A glutamine on one of the target's helices lies within reach of all three complementarity-determining regions (CDRs) of the starting nanobody, with leucines and histidines nearby. The target is a Fis family transcriptional regulator from Burkholderiaceae, possibly a single domain of it. All structures here are predictions, and every statement about binding is inferred from them without measurement.

Target sequence: MVAACRASLPALSATIVPLSSPVSSMSRSSFRSASRRTSRKPRTREQLLPLPASKVRALSLEHHLALTALRGGHGSVEQMSVLLKVVYLVYFMAQAVHDPVDPGLLRTAEAALQCCGLRGHHQGCWTLSEADHDVLAQVLTLHDGQLGALPSFRYADGWARIHAFLASDAQSPLPDPADA

Starting nanobody: QVQLQESGGGLVQAGGSLRLSCAASGRISSNYYMGWFRQAPGKEREFVATINLSDGSTYYTDSVKGRFTISRDNAKNTVYLQMNSLKPDDTAVYYCAAYEYRLLKSLYSDIEYYWGQGTQVTVSS

Predicted starting complex, target first:
Amino acid sequence: MVAACRASLPALSATIVPLSSPVSSMSRSSFRSASRRTSRKPRTREQLLPLPASKVRALSLEHHLALTALRGGHGSVEQMSVLLKVVYLVYFMAQAVHDPVDPGLLRTAEAALQCCGLRGHHQGCWTLSEADHDVLAQVLTLHDGQLGALPSFRYADGWARIHAFLASDAQSPLPDPADA
Amino acid sequence: QVQLQESGGGLVQAGGSLRLSCAASGRISSNYYMGWFRQAPGKEREFVATINLSDGSTYYTDSVKGRFTISRDNAKNTVYLQMNSLKPDDTAVYYCAAYEYRLLKSLYSDIEYYWGQGTQVTVSS
């Protein structure tokens, strides 16, 4: 049984600040509906390498701390936002390289965050059950692997796809269950 | 513009079952959820269960998983909450709600709800 009530919070040892890098903080990347699936401009050497190891570690720490905060009852809308974006980044980055990540895992993670968001909005309790925590931990582990292995332009493109999704009318970027 | 009519509440002994119904009138887009919230005396209204009207996906608060089932009758524009193995702690006014929720897009926005008037469920020991 998961308590749905607000937990009293002790003083936290660290302020959780979203460090998810806005590679999109560069010039106005186009949100115009111009679809560009072509790679006409050459990629730089930096873009073809993974993110620097220090940045990968910082992102991973941010993601896992957000999960811990939600599990411990110290979370807020910011931690929810971080984790949901990671779920969608896992999907976009896997799709870009045709990695068959289990879509059932990602849908389960999205559903866990749906419940967390509804509790947060209605009851002020931004919490996760132990089962939901374990699902999200698997997603974060997959993302850690992506950050360490995939070219950094894939990470930047993943963020561009999040922004495109936010501009659309779609409810989720994840595919519908194929065998519904 | 959307009106919700609840029915099915009542008094039941612990271990018993009830089925709540919520009929919606007016236009509800495919981006909507319909669901149930409950409020016990002296407590805040809490989420119970919801169903996505476009794909039928269901979500439950942990305390009711395995005991409550939300379902939808497409032909009647009605959602149901089947409540089994009822406990005294389930005693509350149950409210039907209709709302649009786009998880990431709604995260920093207040959700605007259409509410029913509520139906009392009382579970005696």

Residues are numbered sequentially along each chain, without an antibody numbering scheme. Each step mutates the template, the best nanobody so far.

## Step 1: Y108M

In CDR3, Tyr108 packs against the target's Val77. Methionine is predicted to be tolerated, without improving on the template. It meets target Leu166 instead, while the pose shifts and binder Lys105 loses its hold on Phe165 and Ala170. The gain and losses may cancel, and tyrosine stays.

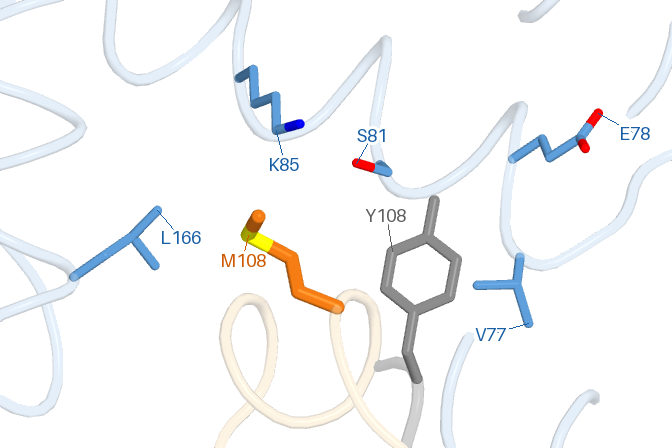
Y108M near Val77 and Leu166, with the old side chain gray, the new one orange and target residues blue. The close-ups each come from a single predicted structure, whose polar contacts are dashed; only those that persist from model to model count as bonds in the text.

## Step 2: Y101T

Tyr101 of CDR3 rests against target Gln114 and His121, and its backbone hydrogen-bonds to Gln171. With threonine, predicted affinity decreases, and the mutation is dropped. No reliable pose emerges; a short, branched side chain probably cannot cover the surface the ring does.

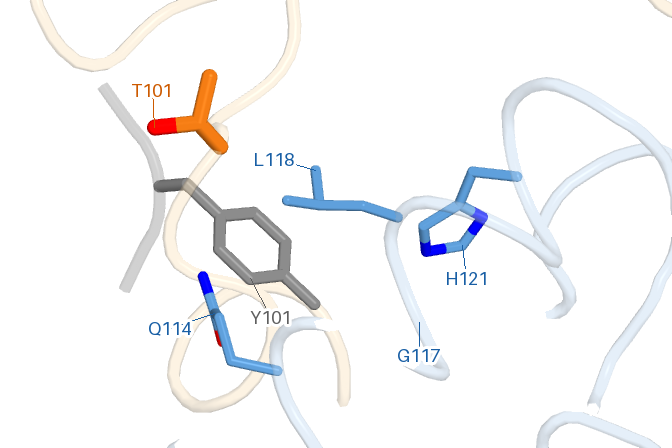
Y101T beside target Gln114, Leu118 and His121.

## Step 3: Y113I

Tyr113, late in CDR3, both packs against and hydrogen-bonds to target His122. Isoleucine is predicted to be damaging, so tyrosine remains. The complex cannot be modelled with confidence, perhaps because isoleucine offers histidine neither a ring nor a polar group.

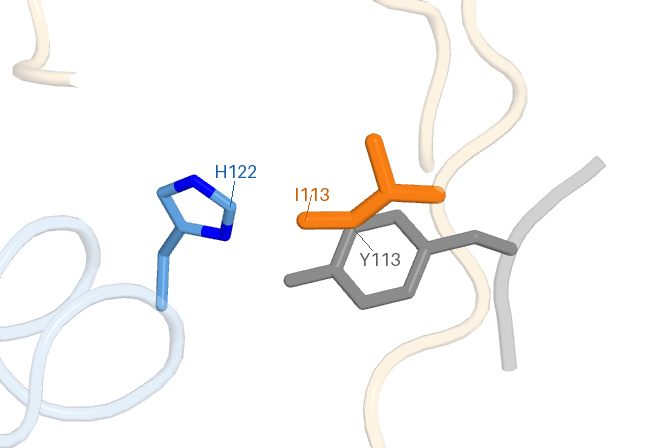
Y113I beside target His122.

## Step 4: Y33R

Tyr33 in CDR1 forms a hydrogen bond with target Gln114. Arginine leaves predicted affinity about unchanged and is not adopted. It only grazes Gln114, and binder Lys105 stops packing on Phe165, suggesting that the tyrosine's bond is dispensable.

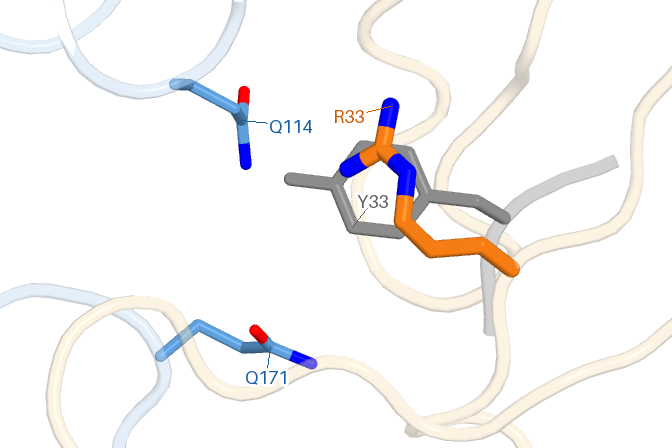
Y33R near target Gln114 and Gln171.

## Step 5: N52S/I111R

Asn52 of CDR2 hardly reaches target Gln171, while Ile111 of CDR3 lies against His121. The pair is predicted to be damaging and is discarded. The pose becomes uncertain. Replacing a nonpolar contact with a charge may be costly, but the two effects cannot be separated.

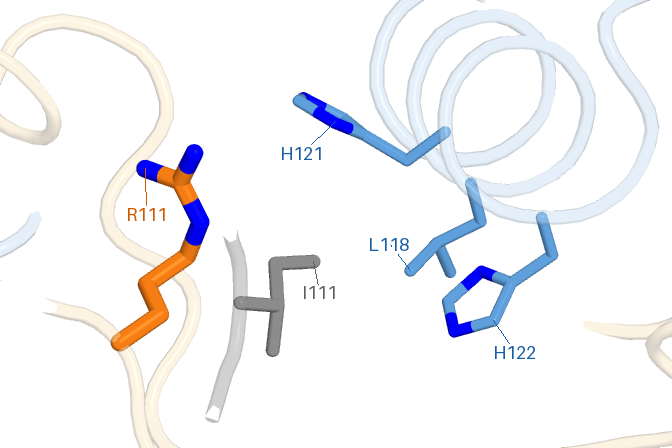
I111R near target His121 and His122, with the variant laid onto the template's pose.

## Step 6: R102P

Arg102 in CDR3 makes a salt bridge with target Asp169. Predicted affinity decreases with proline, and the template stands. No dependable pose is found. Proline lacks hydrogen-bond donors and restricts the backbone, either of which could unsettle this loop.

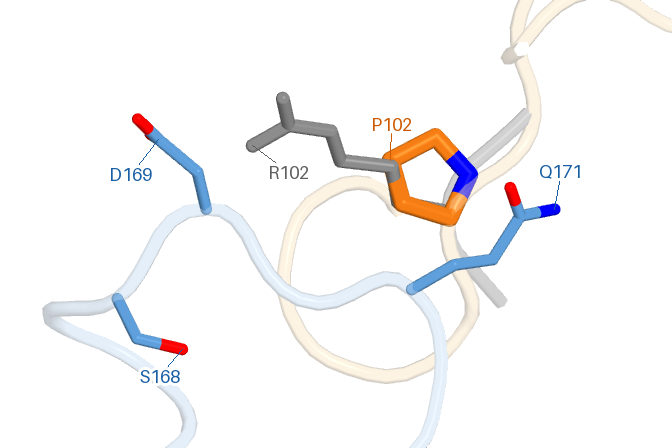
R102P near target Asp169 and Gln171, with the variant laid onto the template's pose.

## Step 7: S57R/Y59L

In CDR2, Ser57 has no lasting target contact, whereas Tyr59 covers the target's Ala111, Gln114 and Cys115. Together the mutations are predicted to be advantageous, and both enter the template.

In a shifted pose, Arg57 packs on Ala111 and hydrogen-bonds to Gln114, and Leu59 meets Leu118. Binder Tyr113 gains a hydrogen bond to His121, although CDR3 gives up some packing, including Tyr108 on Val77. Arginine's reach and the leucine pairing may both help; neither is tested alone.

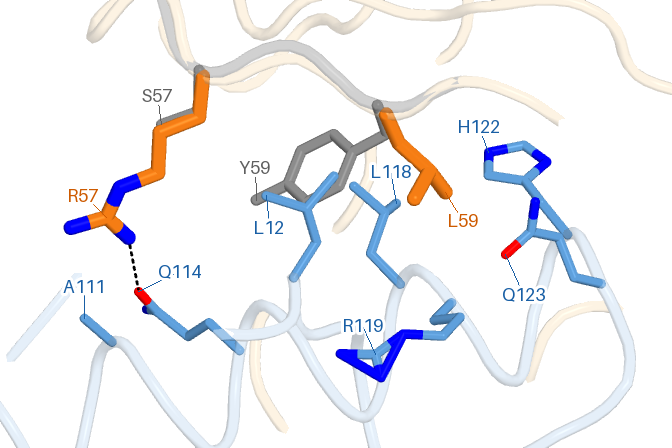
S57R/Y59L near target Ala111, Gln114 and Leu118, with the old binder laid onto the new pose.

## Step 8: T50R

Thr50 in CDR2 brushes target Leu118 and His122. Arginine is predicted to be damaging and is not kept. It hydrogen-bonds to Gln114, but the nanobody moves, pulling its Tyr33 off Leu118, Phe47 off His122 and Arg57 off Ala111. The contacts formed in exchange apparently do not compensate.

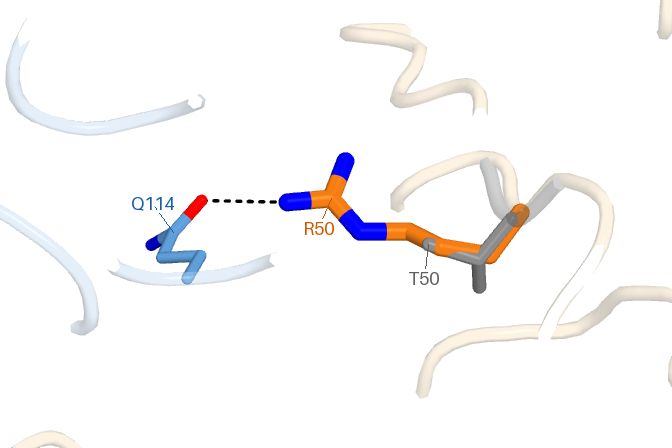
T50R beside target Gln114, with the old binder laid onto the new pose.

## Step 9: S106A

Ser106 in CDR3 makes no steady contact with the target. With alanine, predicted affinity decreases, so serine is retained. Alanine makes no steady contact either, and although the pose shifts, the contacts do not explain the result.

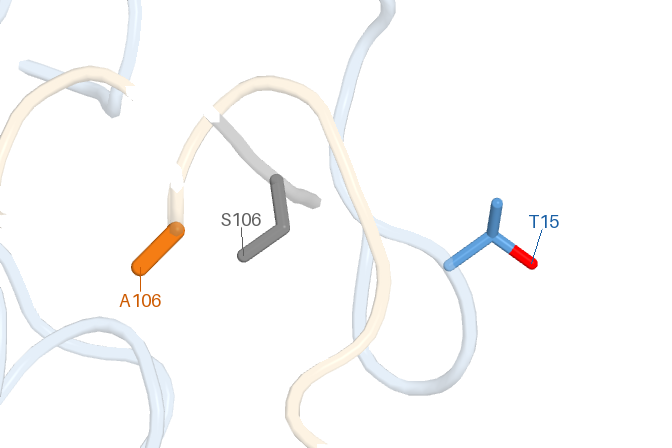
S106A with target Thr15.

## Step 10: L59M/Y99Q

Leu59 packs on target Leu118, and Tyr99 of CDR3 now lies against His122 and hydrogen-bonds to it. Predicted affinity decreases sharply, and both mutations are rejected. No trustworthy pose remains. Disturbing both neighboring contacts may be too much, though neither mutation can be singled out.

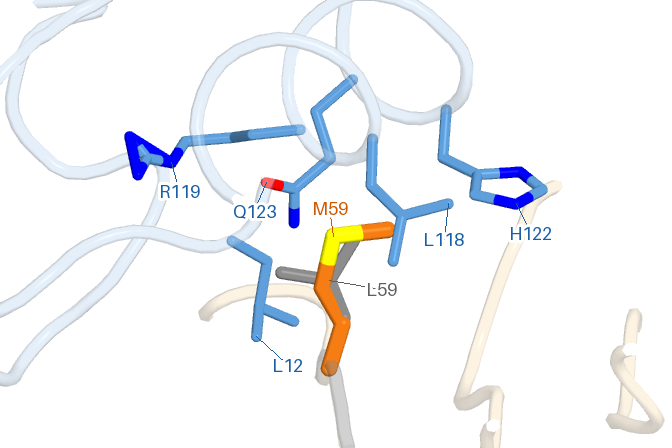
L59M near target Leu118 and His122, with the variant laid onto the template's pose.

## Step 11: Y101T

In the current template, Tyr101 packs on target His121. Threonine is predicted to be damaging here too, and tyrosine stays. Thr101 touches Leu118 in an altered pose, where binder Arg57 trades its Gln114 hydrogen bond for a salt bridge with Asp132. Both attempts suggest that this position benefits from a broad side chain.

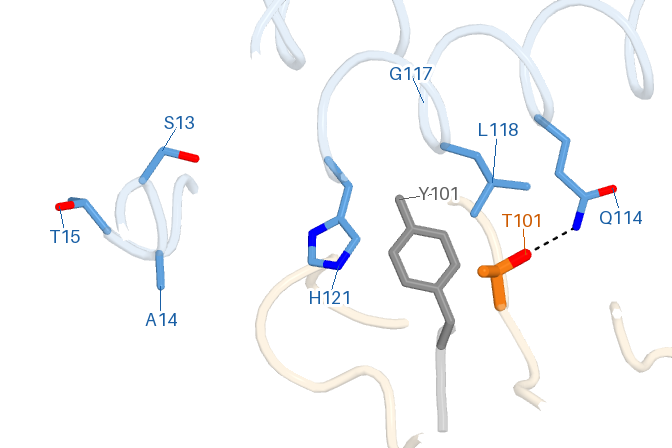
Y101T near target Gly117, Leu118 and His121.

## Step 12: Y33Q

Tyr33 now leans on target Leu118. With glutamine, predicted affinity increases, and this variant becomes the template. Gln33 keeps the Leu118 contact, while the pose shifts and binder Arg57 loses its hydrogen bond to Gln114. The contacts offer no clear reason for the gain, but the ring appears unnecessary.

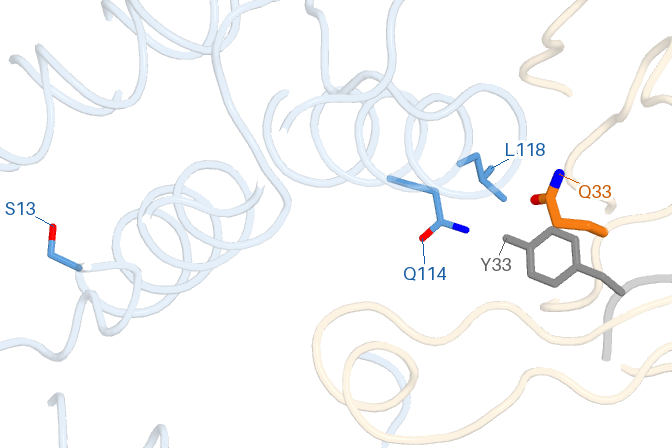
Y33Q beside target Gln114 and Leu118.

## Step 13: L103F

Leu103 of CDR3 sits against the target's Leu84, Glu110 and Gln114. Phenylalanine is predicted to be damaging and is set aside. It retains Gln114 but swaps the other partners for Leu118, and binder Tyr101 loses its packing and hydrogen bond at Gly117. The larger ring may crowd its neighbor.

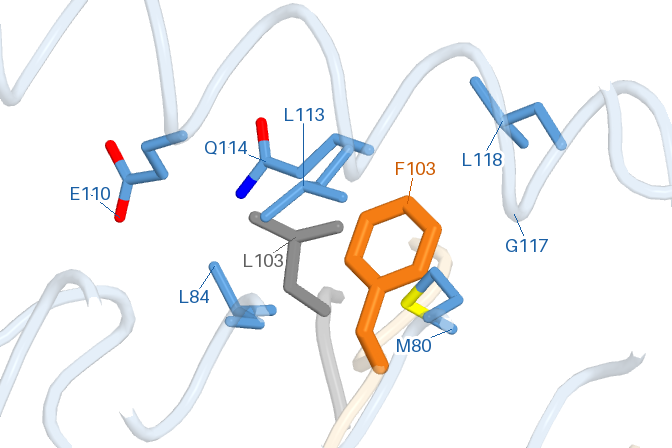
L103F among target Leu84, Glu110, Gln114 and Leu118.

## Step 14: R102T/L103K

Arg102 now only skims target Asp169 and Gln171, while Leu103 still contacts Leu84, Glu110 and Gln114. The pair is predicted to be severely damaging, leaving the template as it is. In a changed pose, Thr102 touches Gln171, and Lys103 packs on Asp169 and hydrogen-bonds to the Ser168 backbone. Abandoning the helical surface could be the cause, but neither mutation is isolated.

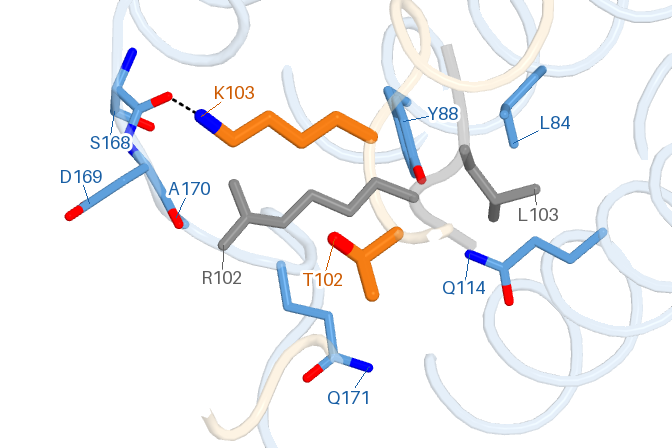
R102T/L103K near target Leu84, Ser168, Asp169 and Gln171.

## Step 15: L103A

Alanine now takes the place of Leu103 against target Leu84, Glu110 and Gln114. The mutation is predicted to be advantageous and is carried forward. Ala103 packs on Met80 and Gln114, and its backbone hydrogen-bonds to Gln114; the backbone of framework Tyr60 also bonds to target Gln123. A small side chain probably lets the loop approach more closely, consistent with the result for phenylalanine.

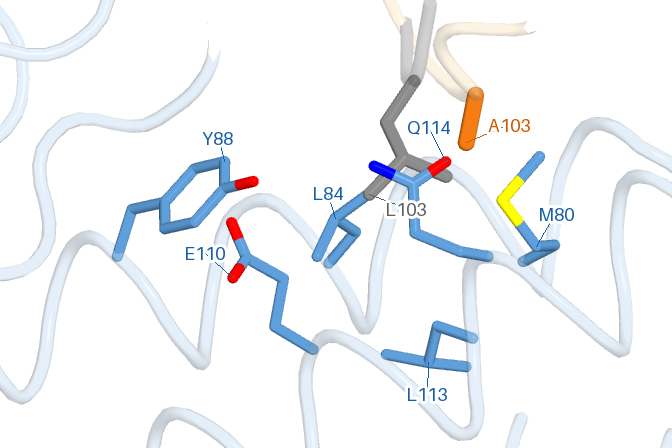
L103A among target Met80, Leu84 and Gln114.

## Step 16: R102N

In this template, Arg102 hydrogen-bonds to the backbone of target Asp169. Predicted affinity increases with asparagine, which is retained. Asn102 packs on Phe165 and hydrogen-bonds to Tyr88 and the Gln171 backbone. Binder Tyr101 gains packing on Gln114 and a bond to the Leu118 backbone, though Tyr99 releases His122 and Phe47 leaves Gln123. A compact amide, able to donate and accept hydrogen bonds, seems to fit better than a long cation.

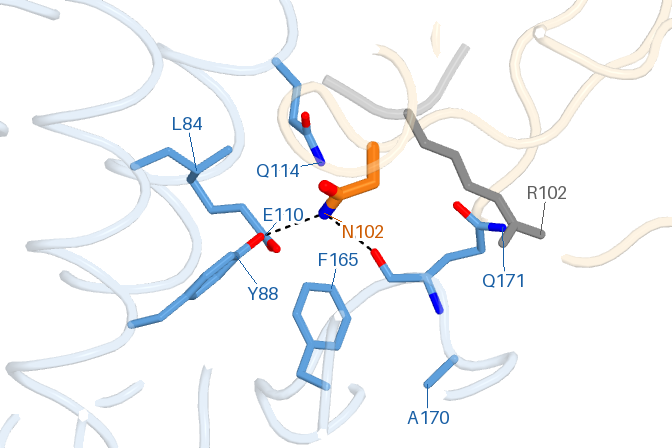
R102N near target Tyr88, Phe165 and Gln171.

## Step 17: L107H

Leu107 in CDR3 rests on target Val77. Histidine is predicted to be damaging, so leucine stays. His107 finds no stable partner, and binder Ala103 loses its packing on Gln114. A polar ring is probably a poor match for valine's hydrocarbon surface.

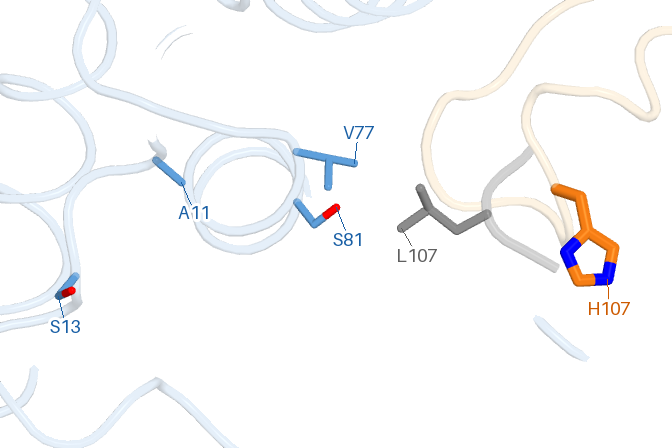
L107H near target Val77 and Ser81.

## The resulting design

The best design is the template from step 16, carrying Y33Q/S57R/Y59L/R102N/L103A. Its predicted binding is far better than that of the starting nanobody, and its interface is modelled with confidence.

Final nanobody: QVQLQESGGGLVQAGGSLRLSCAASGRISSNYQMGWFRQAPGKEREFVATINLSDGRTLYTDSVKGRFTISRDNAKNTVYLQMNSLKPDDTAVYYCAAYEYNALKSLYSDIEYYWGQGTQVTVSS

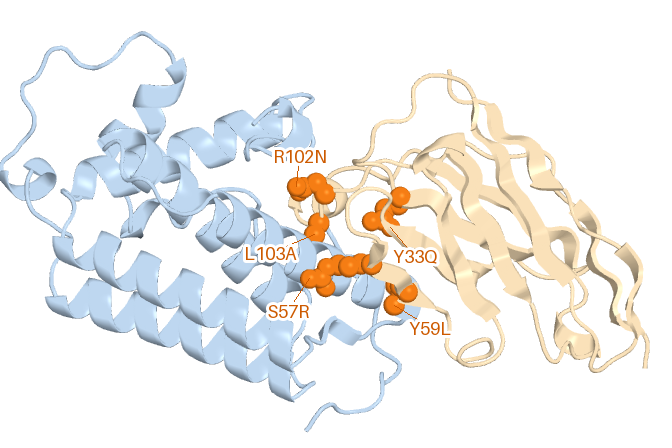
The final complex, with the target pale blue, the binder pale orange and side chains that differ from the start as orange spheres.

The predictions favor a binder that covers the target helix from Ala111 to His122. Binder Tyr101 supplies a broad ring over Gln114, Gly117 and Leu118. Gln33 and Leu59 also pack on Leu118, Arg57 reaches Ala111 and pairs with Asp132, and Ile111, Phe37 and Phe47 cover the two histidines.

Within CDR3, the models prefer a compact amide at 102, a small residue at 103 and a nonpolar one at 107. Binder Leu104 lies against Ser81, Leu84, Lys85 and Tyr88, and Lys105 bonds to the backbone of Phe165, Ser168 and Ala170, although neither position is varied.

The predictions disfavor threonine at binder position 101, proline at 102, added bulk at 103, histidine at 107 and arginine at 50. They also argue for keeping Ser106 and Tyr113, and against accepting a new hydrogen bond at the expense of established packing.